Editing a minibinder against a pyridoxamine 5'-phosphate oxidase family protein

The target, a pyridoxamine 5'-phosphate oxidase family protein from Actinomycetes, had this sequence: MPRNNPETVLDSRYSDSEAEALEWPEAARRLAEAELFWVTTLRPDGRPHMTPLLAVWHGGALHFTTGPDERKARNLARHPQCALATGNDLWEEGVGLVVEGEAERVRDTARLSELAEAWAAKYGERWRFAVADGAFVSEPAGRALVFAVAPRVAYGFAKGPFGQTRWRF

The starting design was an 80-residue minibinder: MTELEKYQEKLKEIKDPEGMLFHIGELRKVISVLRERLDEIAEEVGDDPEGNEEYQEVEKEIDQYDDVRAMASYRYMTMR

Predicted structure:
Amino acid sequence: MPRNNPETVLDSRYSDSEAEALEWPEAARRLAEAELFWVTTLRPDGRPHMTPLLAVWHGGALHFTTGPDERKARNLARHPQCALATGNDLWEEGVGLVVEGEAERVRDTARLSELAEAWAAKYGERWRFAVADGAFVSEPAGRALVFAVAPRVAYGFAKGPFGQTRWRF
Amino acid sequence: MTELEKYQEKLKEIKDPEGMLFHIGELRKVISVLRERLDEIAEEVGDDPEGNEEYQEVEKEIDQYDDVRAMASYRYMTMR
Repeated sequence: MPRNNPETVLDSRYSDSEAEALEWPEAARRLAEAELFWVTTLRPDGRPHMTPLLAVWHGGALHFTTGPDERKARNLARHPQCALATGNDLWEEGVGLVVEGEAERVRDTARLSELAEAWAAKYGERWRFAVADGAFVSEPAGRALVFAVAPRVAYGFAKGPFGQTRWRF
Repeated sequence: MTELEKYQEKLKEIKDPEGMLFHIGELRKVISVLRERLDEIAEEVGDDPEGNEEYQEVEKEIDQYDDVRAMASYRYMTMR
């Protein structure tokens, strides 16, 4: 479900005096437009695993794909908490965004069809997925599971003026 | 040359997104077969399969192939 009105807090301890909280609708727009994300999942021994990936903001959640036997898929099967981050690597420009939540499988055909269209619209026809048996299919690469991460907590790290915003959902 | 090394070397030769996507698919098939073997070992061992030496060796092999698949996936993401 969309989370359109979280509790928004600017952390004055770690923000420039002229900084303002980043409002959630602007953060959501940035999540929708950002092309590359980094996902963090937990290995069985608790060590983090991080990889870059594509993601789609849809219906109040970030969505990503994974082959069913990839390290991140195996990690999520044991421990569904994860974080996704996006932002540039410039020091004084842009906004870093972090979304924390639980990854939930998307199996519903109608939702998957909407997401497949969203992928193609955002990333181009090379990224158009077919939908079958509760997953994406991309020949010849095969089956990809779709996960949704609805934010439980999100953070924004604005640069110039520096401000730290937290959203609780 | 090992099977893993053949996949690693082939990755270096691929220059187009269609070829890279095919290579990702082939790697996923190998990993799937190894996962089936892992499941067979777990059924045979019963209790605490993750402590079993053969299980650990197969899981390591899966991770090795998945590393190659991850490199291919990243290159595919960046190909125009």

The site on the target combined a charged stretch (D69, E70, R71, R74 and R78), a loop around P140 and A141, and a nonpolar patch (P52, L53, L54 and W127) bordered by R126. The binder met it with helices 2 and 3. All structures and binding outcomes here were computed, and none was measured. Each design was made from, and compared with, the best so far, called the baseline.

The first edit, E59→I, replaced a helix 3 glutamate that grazed target R74. Following it, the complex showed impaired predicted binding. Isoleucine also grazed that arginine, and binder Y76 gained a hydrogen bond to target R126. These contacts do not explain the decline, though losing negative charge near arginines may have mattered.

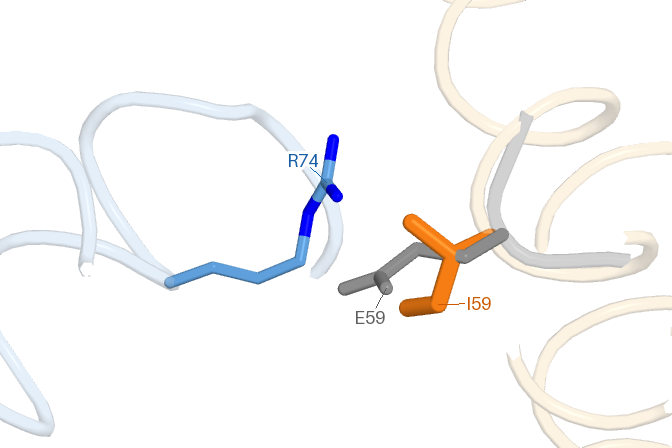
E59→I beside target R74, with the old side chain gray, the new one orange and the target's residues blue. Only one of the repeated predictions is pictured each time, with dashes for its possible hydrogen bonds; a bond that most other predictions lack is treated as absent in the text.

M77→K replaced a helix 3 methionine resting on target L53, L54 and W127. Predicted binding deteriorated sharply. No reliable pose emerged, plausibly because burying a charge against this nonpolar patch is costly.

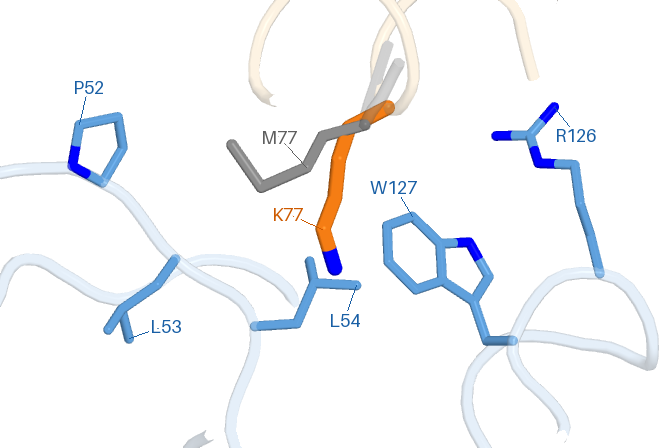
M77→K, laid onto the earlier pose, near target L53, L54 and W127.

R35→S shortened a helix 2 arginine that formed a salt bridge with target D69 but also lay against target R74. Modelled recognition improved, and this design became the baseline. Serine hydrogen-bonded to target D69, and binder E59 gained a salt bridge to target R74. Relieving repulsion between the arginines probably outweighed the lost ion pair.

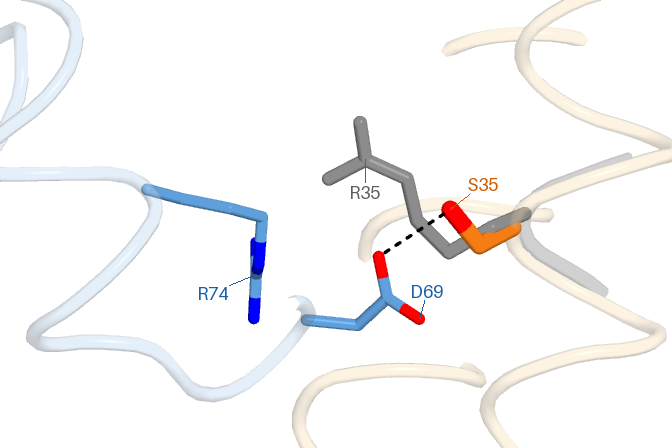
R35→S with target D69 and R74.

R28→W, also in helix 2, replaced an arginine that paired with target E70 and hydrogen-bonded to the backbone of target A141. The predicted advantage went to the variant, so W28 joined S35 in the baseline. Tryptophan lay against target G67, A141, G142 and R143 and hydrogen-bonded to E70, while binder D66 gained packing against target R71. The broad indole ring likely helped by covering more surface while still offering a hydrogen-bond donor.

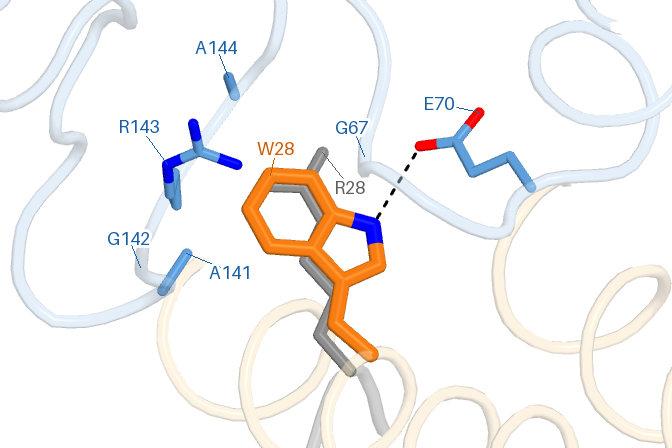
R28→W among target G67, E70, A141, G142 and R143.

F22→Y added a hydroxyl to a helix 2 ring resting on target P140. By prediction, recognition probably stayed intact, and the baseline was kept. Tyrosine met the same proline, its hydroxyl apparently adding little, while binder D66 lost its packing against target R71.

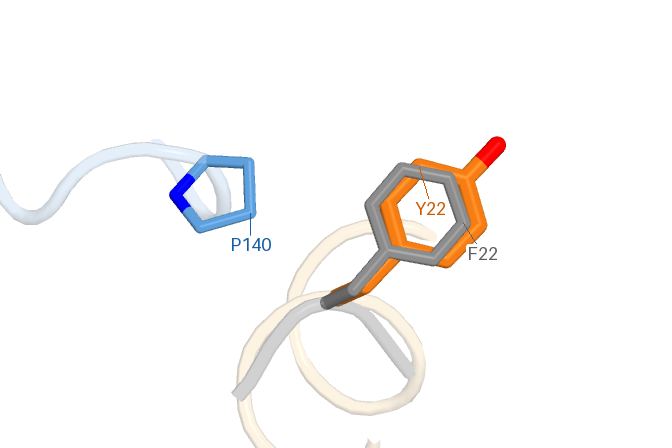
F22→Y beside target P140.

F22→V/Y74→S removed two rings, one touching target P140 and the other, in helix 3, touching target P52. The complex showed greatly impaired predicted binding. Neither smaller residue held a steady contact, and binder L21 and D66 lost packing against target A141 and R71, respectively. Lost nonpolar coverage was the likely cause, though the two edits' shares cannot be separated.

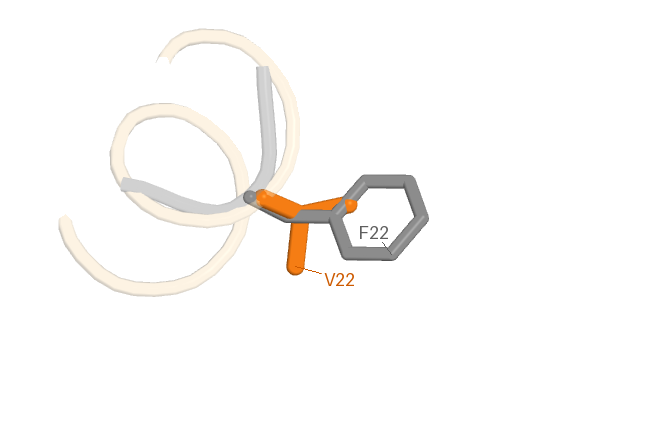
F22→V, with the old binder laid onto the new pose and no target residue close enough to draw.

F22→L/Y76→W changed the ring on target P140 and a helix 3 tyrosine that touched target R126 and W127, with a backbone hydrogen bond to R126. Computed binding deteriorated. Leucine still reached target P140, but tryptophan kept only W127. Losing the hold on target R126 may have outweighed new contacts from binder I62 to target R74 and binder R80 to target E35, although either edit could be responsible.

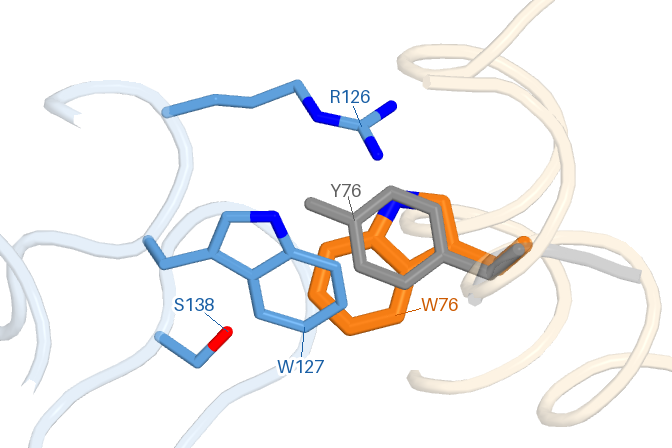
Y76→W with target R126, W127 and S138.

S32→T/D66→N altered a helix 2 serine that brushed target D69 and a helix 3 aspartate that lay against target E70 and R71, hydrogen-bonding to the latter's backbone. Modelled recognition was far poorer than in the baseline. The binder could not be placed with confidence, even though a like-charge pairing with target E70 was removed. Asparagine may have accepted the hydrogen bond less well, or threonine may have suited the helix poorly.

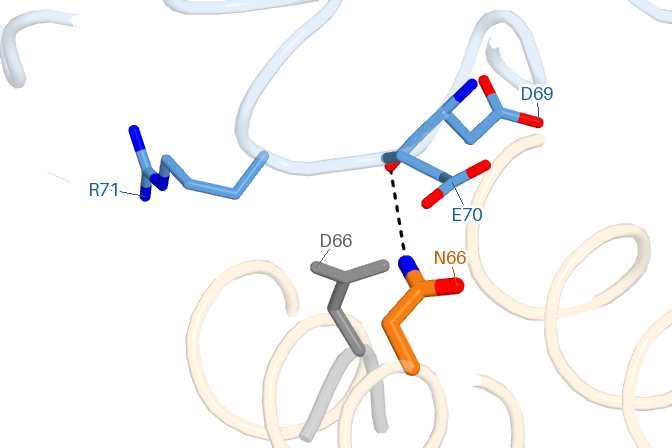
D66→N with target D69, E70 and R71.

E59→Y/Y74→D replaced a glutamate now bridging to target R71 and R74, and the tyrosine on target P52. The predicted advantage lay heavily with the baseline. The variant had no dependable pose. Removing salt bridges and putting a charge beside a nonpolar proline could both have contributed.

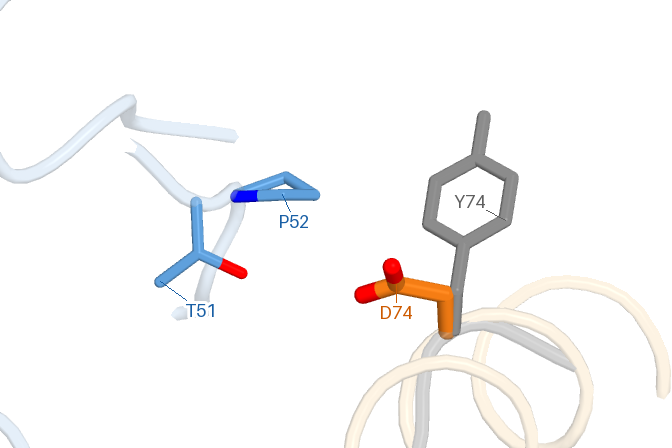
Y74→D, laid onto the earlier pose, near target T51 and P52.

W28→K exchanged the ring that covered target G67 and A141 through R143 and hydrogen-bonded to E70. According to the prediction, this probably impaired recognition. Lysine hydrogen-bonded to the backbones of target A141 and R143 but packed only against A141, and binder D66 lost packing against target R71. Like the original arginine, it seemed a poor substitute for a broad ring.

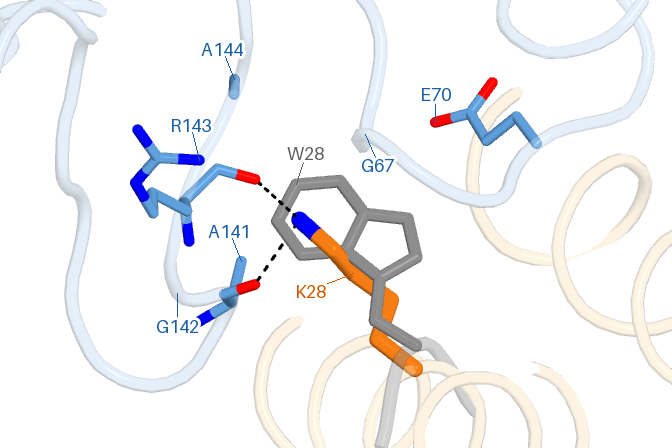
W28→K among target G67, E70, A141 and R143.

R80→V changed the binder's C-terminal residue, which only skimmed target R126. The complex showed severely impaired predicted binding. No trustworthy pose was found, a result that so faint a contact does not explain.

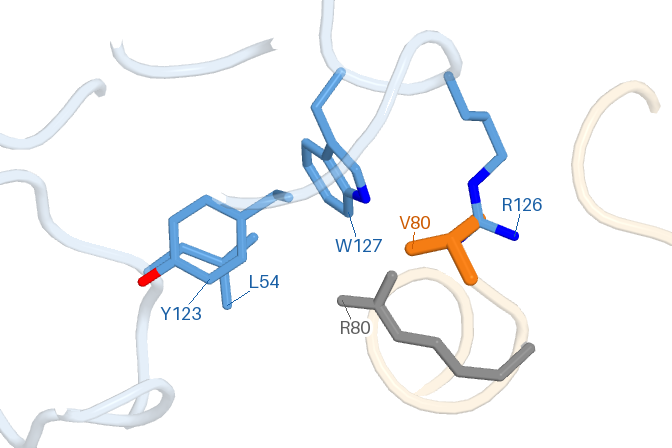
R80→V, laid onto the earlier pose, near target L54, Y123, R126 and W127.

P17→D replaced a helix 2 proline lying against target R126. Predicted binding remained comparable, and proline was retained. Aspartate added a salt bridge to that arginine, while binder M77 gained contact with target L36 and binder D66 lost packing against target R71. The ion pair may have barely repaid the cost of shedding water.

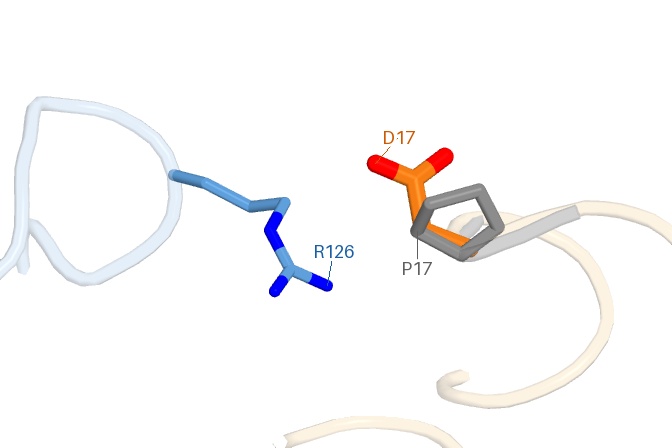
P17→D beside target R126.

I31→L/M77→I changed a helix 2 residue touching target D69 and the methionine then covering target P52, L53, L54 and W127. Modelled recognition was greatly improved, and both edits entered the baseline. Leucine still touched target D69, while isoleucine met only L54 and W127, so added contacts cannot explain the gain. Leucine's preference for helices or isoleucine's lower flexibility might, but neither edit was tested alone.

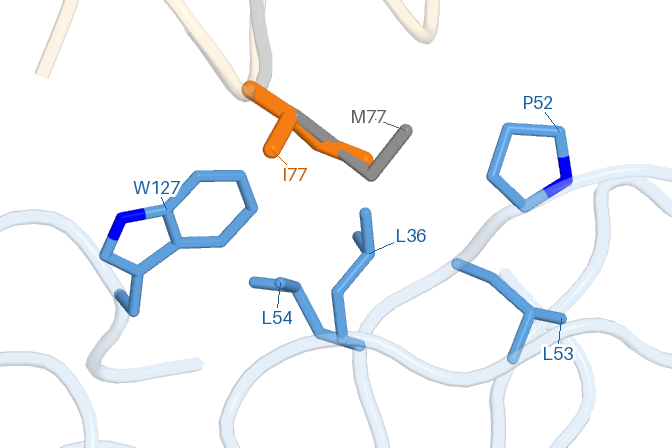
M77→I among target L36, P52, L53, L54 and W127.

P17→F returned to the proline against target R126. The predicted comparison was a tie, leaving the baseline in place. Phenylalanine touched the same arginine, suggesting, as aspartate had, a tolerant position.

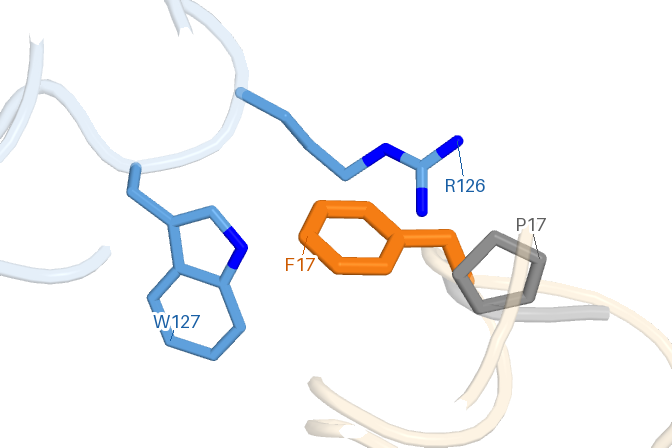
P17→F with target R126 and W127.

L21→K/R80→M replaced a helix 2 leucine on target P140 and A141, and the terminal arginine, which now had a salt bridge to target E35 and a backbone hydrogen bond to R126. In the model, recognition was probably preserved, and neither edit was adopted. Lysine lay along target S138 through P140, hydrogen-bonding to S138 and the E139 backbone. Methionine rested on target R126 and W127, while binder P17 lost its contact. Gains and losses may have balanced.

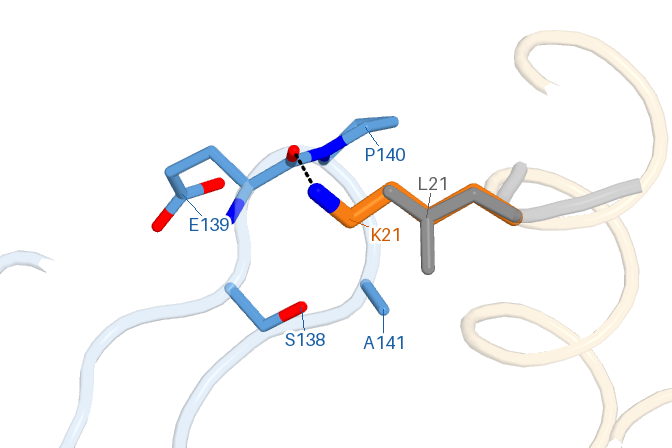
L21→K with target S138, E139, P140 and A141.

E59→D shortened the glutamate, by then paired with target R71. The complex showed essentially unchanged predicted binding, and the baseline stood. Aspartate kept the salt bridge and added a backbone hydrogen bond to the same arginine. Together with the isoleucine and tyrosine designs, this suggested that charge mattered more than length.

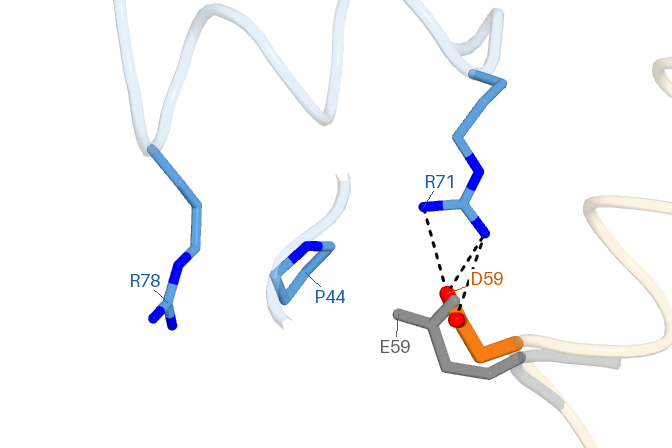
E59→D with target P44, R71 and R78.

The best design overall carried R28→W/I31→L/R35→S/M77→I, had a confidently modelled interface and was predicted to bind far better than the start: MTELEKYQEKLKEIKDPEGMLFHIGELWKVLSVLSERLDEIAEEVGDDPEGNEEYQEVEKEIDQYDDVRAMASYRYITMR

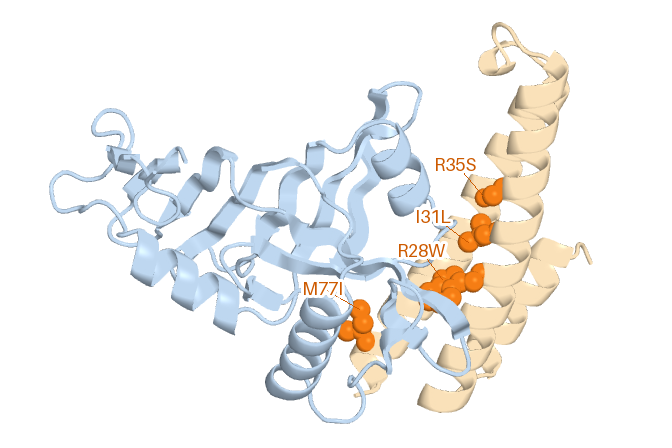
The whole final complex, with the target pale blue, the binder pale orange and side chains that differ from the start as orange spheres.

Against this target, the predictions favored tryptophan at binder position 28, spread over the target's A141 to R143 stretch, and a small polar residue at 35, beside target D69 and R74. They favored leucine at 31 together with isoleucine at 77, the latter on target L54 and W127. They supported an acid at binder position 59 and, less certainly because the evidence came from paired edits, keeping binder D66 at the target R71 backbone, an aromatic ring at 22 on target P140, and tyrosines at 74 and 76 on target P52 and W127. Binder position 17 tolerated varied chemistry. The predictions argued against positive charge at binder positions 28, 35 and 77, shrinking the rings at 22 and 74 together, and valine at 80.